Biochemist: What is the target, and where is the site?

Structural biologist: It is a peptidase M15C domain-containing protein, possibly just one domain of it. The site spans several loops and parts of neighbouring helices and strands. Every structure and outcome here is computed, not measured.

Biochemist: The target sequence is: MYKFSNRSLNNLKGVDMKLVDLMTEVLQKSPYDFGIAEGLRTIEKQKEYVRTGKSQTMNSYHLKGKAVDIKVYKDGEVTWDLKYYKEIADLVKRIAAEKGLKITWGGDWKTLVDGPHFQIEK

The binder is a nanobody, starting as: EVQLVESGGGLVQPGGSLTLSCAASGSTSSIYYMAWYRQAPGKKRELVAGINPWGAPFYMDSVKGRFTISRDNAKNSVYLQMNSLRAEDTAVYYCAAGDNPDGTIDYWGQGTLVTVSS

The two are predicted to dock like this:
């Protein structure tokens, strides 16, 4: 059973507690360890993202504490292979449904695919 | 530790094309972003284009439609196809990489010069 590191817990500060609770339960049941690479994003960082084209909007869910980006570990190494993110996303969707939460996964996007990204809608 | 090595710079006429390549070596499994920056004489280094592990690109406005970034994860390499080159594209181009989705750059190459001149 995996638990969040201190770095992940720090990155969850300011994030919506329903999303924190969801991702904590997901980690406990996850087939792979993962950490929280980013949660609440500052306005200054979002302005840089818009300037460089990394984001199309000043209305990012990260600004509202409604999104997290995860970093998955396989055999002690960071992996960006989308298949692991999809396995975790399937679990996120299942647990979110049980909790009555609506979650969007960035890996489902048709453009600007963002496999680490999860955001809570309601 | 990650090392980045650029190649493909050179002299080209306005309207011409050039392909830059960058190979990463070392502890490359952690790399999330790969990107190209450039620095013209007397100017600050600026982001040109970047790409995440799944091929989602982003571009500065002045190069959109002219430049294409691509990434080969099996070769730990990133490429910048530069078309319709202009004198204002003259700069030293730097390969860059970062370990996190937040866009922080952790590694820099030594740079390759691109000169666009008649």
């Amino acid at each position: 059973m995996y638990k969040f590191s201190n770095r992940s817990l720090n990155n969850l500060k300011g994030v919506d507690m329903k999303l924190v609770d969801l991702m904590t339960e997901v980690l406990q049941k996850s087939p792979y360890d993962f950490g929280i690479a980013e949660g609440l994003r500052t306005i200054e960082k979002q302005k840089e993202y818009v300037r460089t084209g990394k984001s199309q909007t000043m209305n990012s869910y990260h600004l509202k504490g409604k999104a997290v980006d995860i970093k998955v570990y396989k055999d002690g190494e960071v992996t960006w292979d989308l298949k692991y993110y999809k396995e975790i996303a399937d679990l996120v969707k299942r647990i979110a449904a049980e909790k009555g939460l609506k979650i969007t996964w960035g890996g489902d996007w048709k453009t600007l695919v963002d496999g680490p990204h999860f955001q809570i809608e309601k | 530790e990650v090392q980045l090595v650029e190649s493909g710079g050179g002299l080209v006429q306005p309207g011409g094309s050039l392909t830059l390549s960058c190979a990463a070596s070392g502890s490359t499994s952690s790399i999330y972003y790969m990107a190209w920056y450039r620095q013209a004489p007397g100017k600050k280094r600026e982001l040109v284009a970047g790409i995440n592990p799944w091929g989602a690109p982003f571009y500065m406005d002045s190069v959109k439609g002219r430049f294409t970034i691509s990434r080969d994860n099996a070769k730990n390499s990133v490429y910048l196809q530069m078309n319709s080159l202009r004198a204002e594209d003259t700069a030293v181009y730097y390969c860059a990489a970062g370990d996190n989705p937040d866009g922080t750059i952790d590694y820099w190459g030594q740079g390759t010069l691109v000169t666009v001149s008649s």

Numbering runs sequentially along each chain, not by an antibody scheme. Each step alters the parent, meaning the best design so far. What does N100→E in the binder's CDR3 do?

Structural biologist: It makes no real difference in silico, so the starting design remains the parent. Neither version settles into a reliable position on the target, which leaves no contacts to interpret.

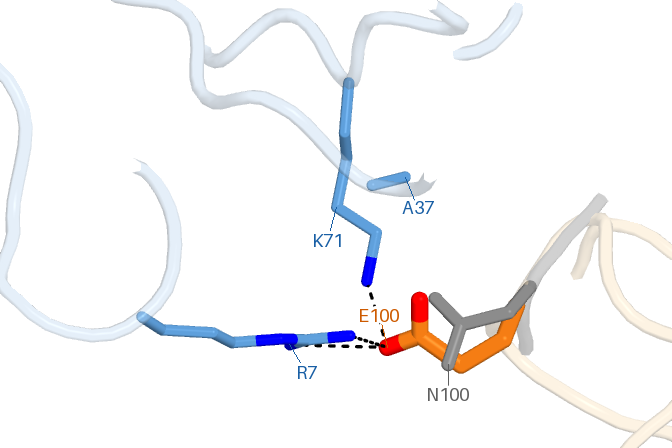
N100→E with target R7, A37 and K71, showing the old side chain in gray, the new one in orange and target residues in blue. Each close-up shows one of several predicted models, with close polar atoms joined by dashes; a bond that most other predictions lack is treated as absent in the text.

Biochemist: What about F58→N in CDR2?

Structural biologist: It comes out ahead in the prediction and becomes the parent. The previously unplaced nanobody now has a defined pose, with its N58 hydrogen bonding to the backbone of target T52 and resting against G53 and K54. A small amide probably suits this exposed backbone, offering a bond that a phenyl ring cannot.

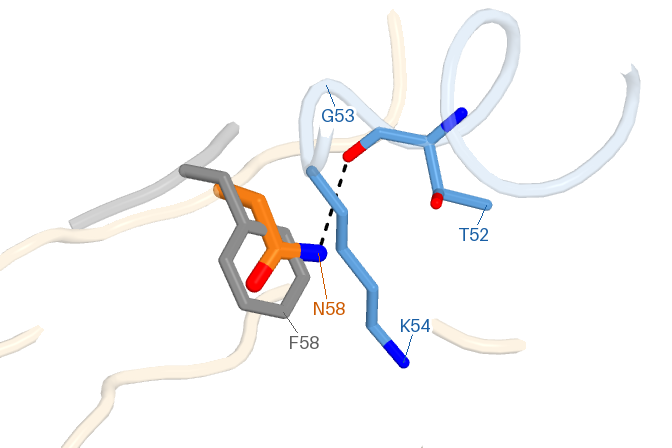
F58→N beside target T52, G53 and K54.

Biochemist: And its neighbour, Y59→F?

Structural biologist: The prediction is level, and Y59 stays. Either ring only grazes target T52 and G53, so the hydroxyl seems dispensable. The backbone of binder G103 gains a hydrogen bond to target Y49, without evident benefit.

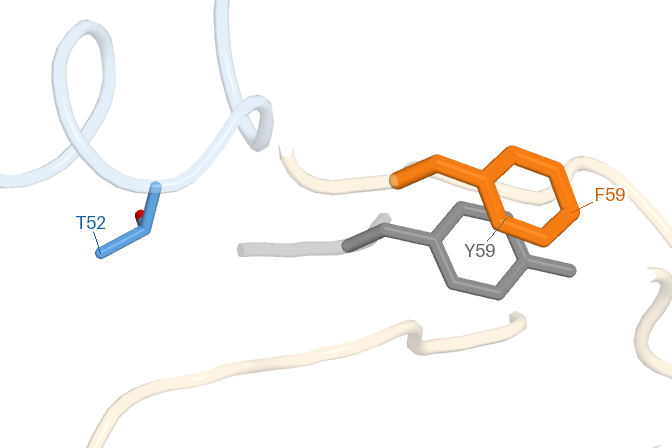
Y59→F near target T52.

Biochemist: How does W54→T in CDR2 fare?

Structural biologist: It ties with the parent in silico and is not kept. Binder W54 hydrogen bonds to the backbone of target W80 and lies against W80, L82 and the loop from V113 to P116. Threonine reaches only V113, touching it and bonding to its backbone. The contacts do not explain why giving up so much surface costs so little.

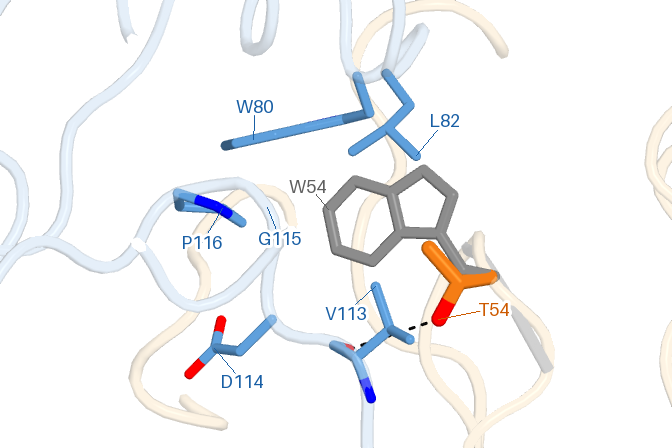
W54→T with target W80, L82 and V113 through P116.

Biochemist: What happens with Y33→E/G103→P, in CDR1 and CDR3?

Structural biologist: Together they leave the prediction about where it is, so neither carries forward. Binder position 33 trades ring contact with target K54 for a salt bridge. Proline meets target E48, Y49 and K54, where glycine only skims the latter two. Binder D102 gains contacts with target Y49 and K54, while binder P101 leaves target A37. Gains and losses may cancel.

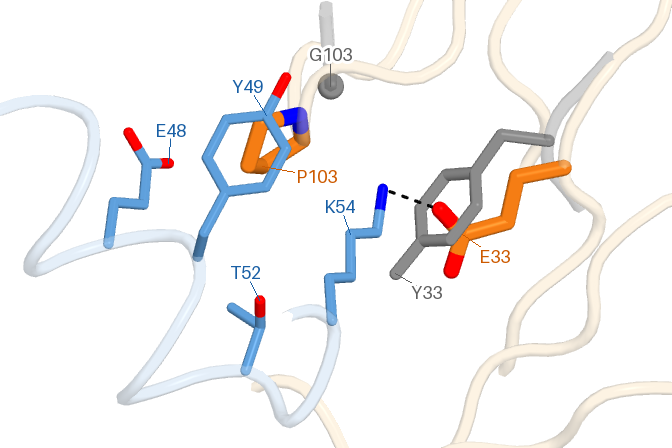
Y33→E/G103→P with target E48, Y49, T52 and K54.

Biochemist: And D102→W in CDR3?

Structural biologist: It underperforms in silico and is dropped. In the parent, the backbone of D102 hydrogen bonds to target K45 and Y49; with tryptophan, the nanobody has no dependable placement. A bulky ring may not fit where the loop approaches this helix, and losing a negative charge near lysine may also matter.

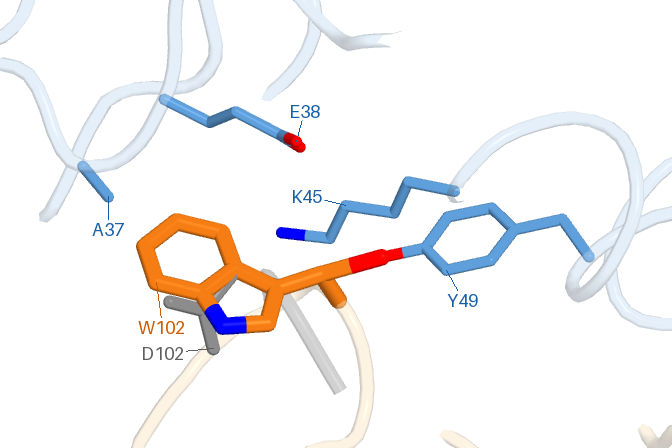
D102→W with target A37, E38, K45 and Y49.

Biochemist: What does A56→S do in CDR2?

Structural biologist: The computed result is much the same, and the parent stands. Alanine and serine both sit against target L112. A leucine side chain offers a hydroxyl no bonding partner, which may be why adding one achieves little.

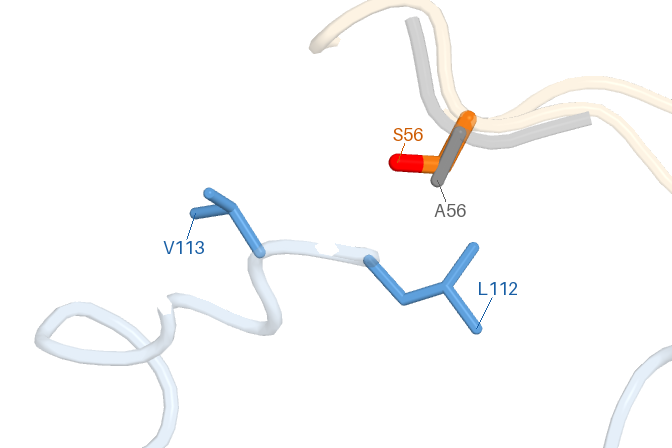
A56→S beside target L112 and V113.

Biochemist: How about G103→Y?

Structural biologist: This swap outperforms the parent in silico and is carried forward. Glycine hardly reaches target Y49 and K54, whereas tyrosine lies against both, and binder framework residue M60 now meets target T52. The ring plausibly covers the surface offered by a tyrosine and the hydrocarbon stem of a lysine. Proline also reaches them without a gain, though its accompanying swap clouds that comparison.

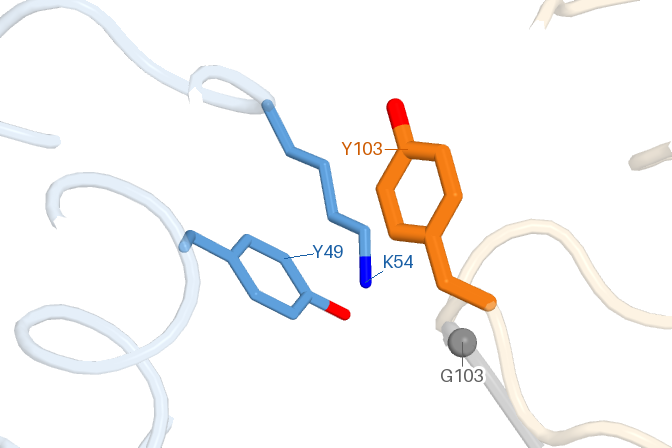
G103→Y with target Y49 and K54.

Biochemist: What does N100→E do on this parent?

Structural biologist: It comes out even in the prediction, so asparagine stays. Binder N100 hydrogen bonds to target K71, while glutamate forms salt bridges with both R7 and K71. The charges match, but the cost of stripping water from them may offset the attraction.

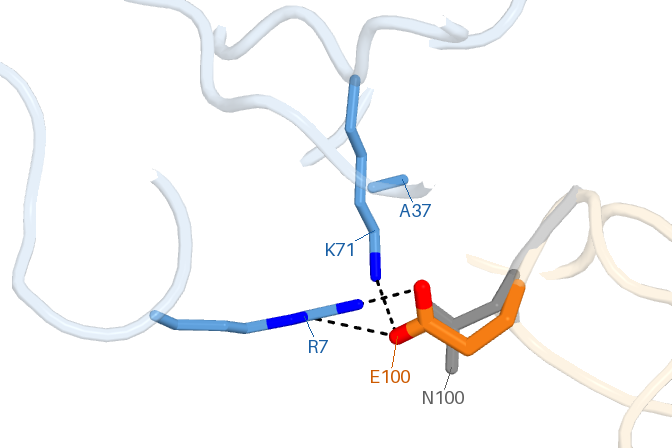
N100→E near target R7, A37 and K71.

Biochemist: And Y33→R in CDR1?

Structural biologist: That comes out behind in the prediction and is discarded. Tyrosine leans on target K54, but arginine finds no lasting partner, perhaps because the positive charges repel. Binder N58 and M60 also lose their hold on target T52. New contacts, from binder Y32 to target D114 and from binder L47 and Y103 to target K54, apparently do not compensate.

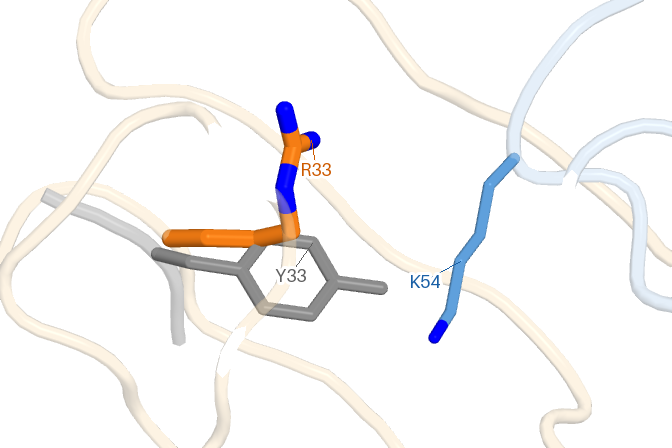
Y33→R beside target K54.

Biochemist: What about N58→S?

Structural biologist: Serine underperforms in silico, so N58 is retained. It still touches target G53, but the bond to the T52 backbone and the contact with K54 disappear, and binder M60 leaves T52. With phenylalanine also behind asparagine, I infer that this position needs both a polar group and enough reach.

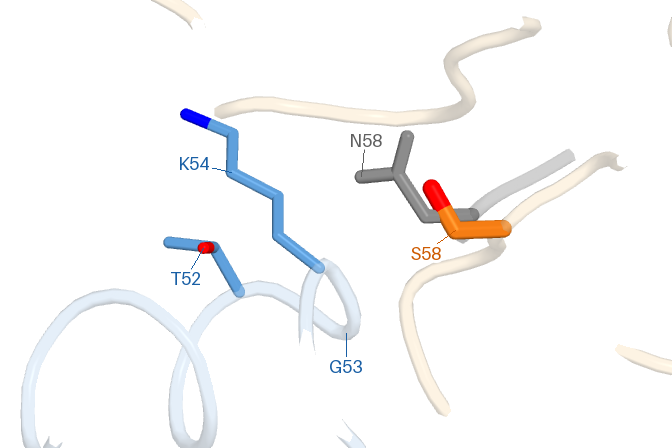
N58→S with target T52, G53 and K54.

Biochemist: How does W54→Y fare?

Structural biologist: The prediction puts it ahead, making it the new parent. Tyrosine keeps tryptophan's bond to the target W80 backbone and touches the same residues, W80, L82 and V113 through P116. Elsewhere, binder Y32 gains a hydrogen bond to target D114. The smaller ring may let the neighbouring loops settle better, though smallness alone cannot be the reason, since threonine brings no gain.

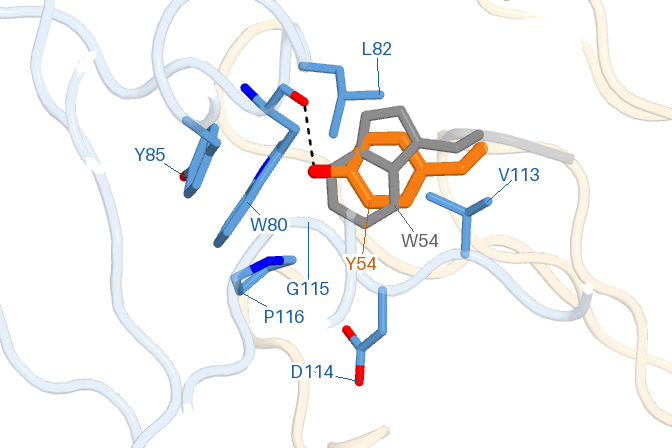
W54→Y among target W80, L82, Y85 and V113 through P116.

Biochemist: What comes of Y33→K/N100→P?

Structural biologist: The pair falls far behind in the prediction and is rejected. Binder position 33 only brushes target K54, before and after. Proline touches target W80 but gives up asparagine's hydrogen bond to K71, and the backbone of binder D99 loses its bond to that lysine too. Proline may distort CDR3, and the added positive charge may be unwelcome, but this step cannot separate the two.

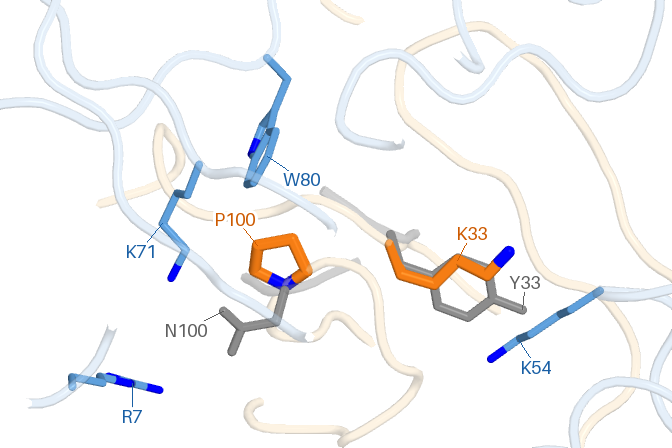
Y33→K/N100→P with target R7, K54, K71 and W80.

Biochemist: And S29→F in CDR1?

Structural biologist: It underperforms by a wide margin in silico, and serine stays. Binder S29 hydrogen bonds to target E77 and the backbone of V78. With phenylalanine, no trustworthy pose emerges. The ring cannot make those bonds and probably crowds the target loop.

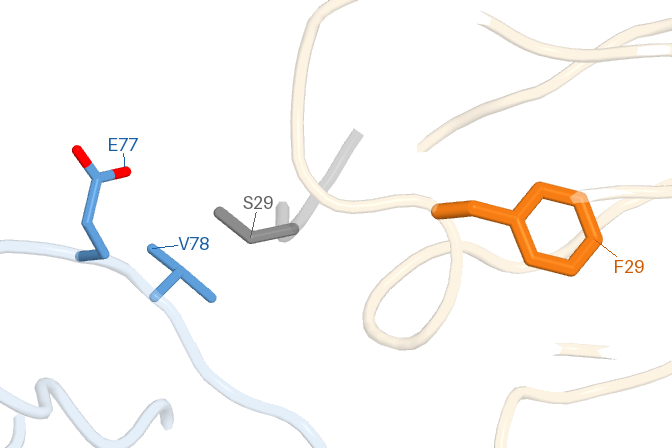
S29→F laid onto the parent's pose, beside target E77 and V78.

Biochemist: What about S30→F next door?

Structural biologist: This one comes out behind in the prediction and is not kept. Like serine, phenylalanine touches target V78 and bonds through its backbone to W80, and it adds contact with E77. In CDR3, however, binder D99 loses its backbone bond to target K71, and binder P101 leaves target D69. The extra bulk may shift the whole nanobody.

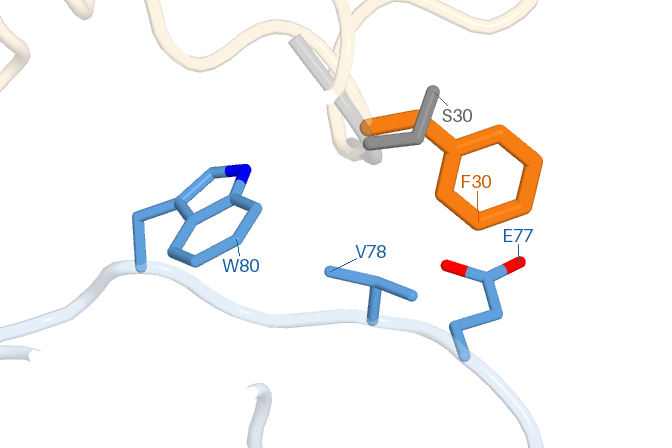
S30→F with target E77, V78 and W80.

Biochemist: How does Y32→M compare?

Structural biologist: It roughly matches the parent in silico, so Y32 remains. Methionine preserves contact with target W80 but loses tyrosine's contact with P116 and hydrogen bond to D114. Binder I31 also loses its backbone bond to target W80. Covering that tryptophan may be this position's main job.

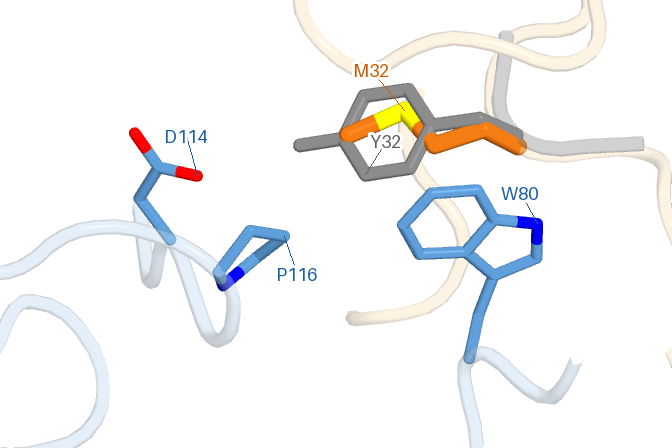
Y32→M near target W80, D114 and P116.

Biochemist: And A56→T/N100→E?

Structural biologist: The combination outperforms in silico, and both swaps enter the parent. Threonine rests on target L112, as alanine does, and glutamate replaces the hydrogen bond to target K71 with salt bridges to R7 and K71. Binder Y32 and N52 lose hydrogen bonds to target D114 and V113 respectively, and binder P101 leaves target D69. Threonine's methyl group may suit the leucine, or the salt bridges may count for more now. Neither swap can take the credit, since T56 never appears alone and E100 alone is neutral on earlier parents.

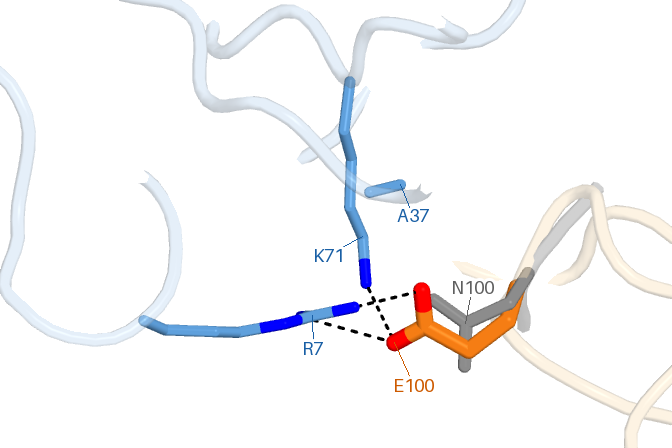
The N100→E swap with target R7, A37 and K71.

Biochemist: What does P53→V do in CDR2?

Structural biologist: The prediction hardly moves, and proline stays. Both side chains lie against target W80, suggesting that either small nonpolar residue serves. Binder I31 loses its backbone bond to target W80, and binder Y54 and T56 slip off target V113 and L112 respectively, at no apparent cost.

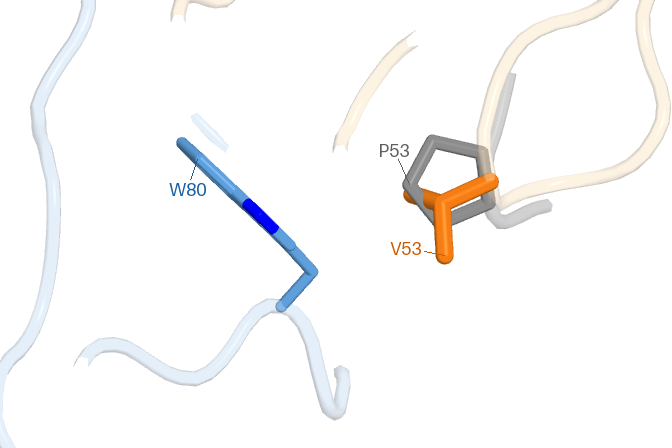
P53→V beside target W80.

Biochemist: What about S29→F/Y103→G?

Structural biologist: It lands far behind in the prediction, leaving the parent unchanged. The swaps remove the hydroxyl that bonds to target E77 and V78 and the ring that covers target Y49 and K54, and the pose becomes uncertain. Both may contribute, as F29 alone unsettles an earlier parent and glycine trails tyrosine at 103.

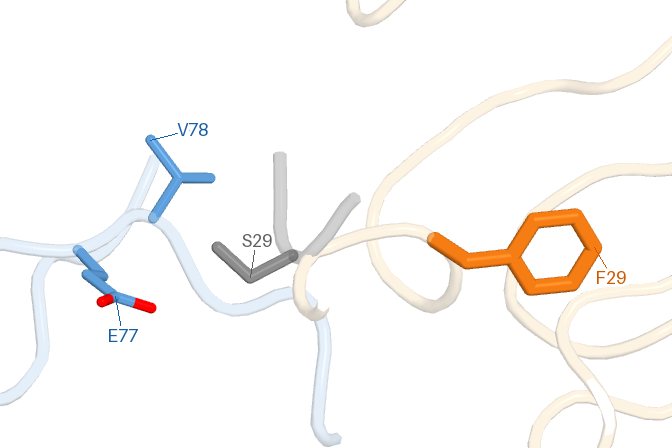
S29→F superimposed on the parent's pose, with target E77 and V78.

Biochemist: Which design is best overall?

Structural biologist: The one carrying W54→Y/A56→T/F58→N/N100→E/G103→Y. It far outperforms the start in silico, and its interface is confidently predicted.

Its sequence is: EVQLVESGGGLVQPGGSLTLSCAASGSTSSIYYMAWYRQAPGKKRELVAGINPYGTPNYMDSVKGRFTISRDNAKNSVYLQMNSLRAEDTAVYYCAAGDEPDYTIDYWGQGTLVTVSS

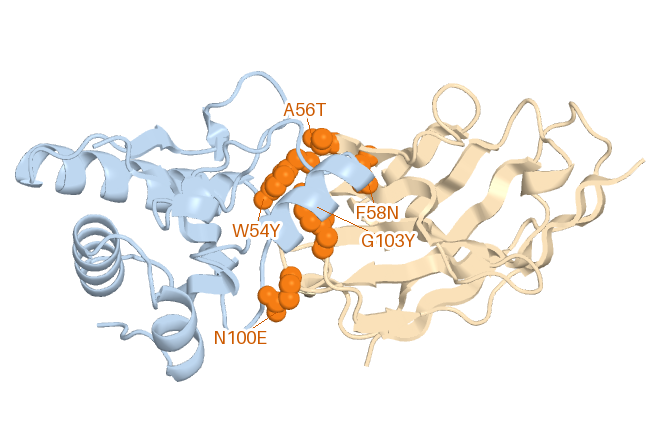
The whole final complex, with the target pale blue, the binder pale orange and side chains that differ from the start as orange spheres.

Biochemist: So what does this target want from a binder?

Structural biologist: The predictions favor compact hydrogen bonding side chains where the target exposes backbone: serine at binder position 29 for target E77 and V78, and asparagine at 58 for target T52. They favor tyrosine at 54, between target W80 and the loop from V113 to P116, and at 103, against target Y49 and K54. Binder positions 32 and 53 also cover target W80, and each tolerates a nonpolar replacement.

In the best modelled complex, acidic residues meet the target's positive charges, with binder E100 facing R7 and K71 and binder D102 facing K45. The glutamate shows a predicted benefit only in company with threonine at 56, beside target L112.

The predictions disfavor bulky aromatics at binder positions 29, 30, 58 and 102, shortening 58 to serine, arginine at 33, and lysine at 33 combined with proline at 100.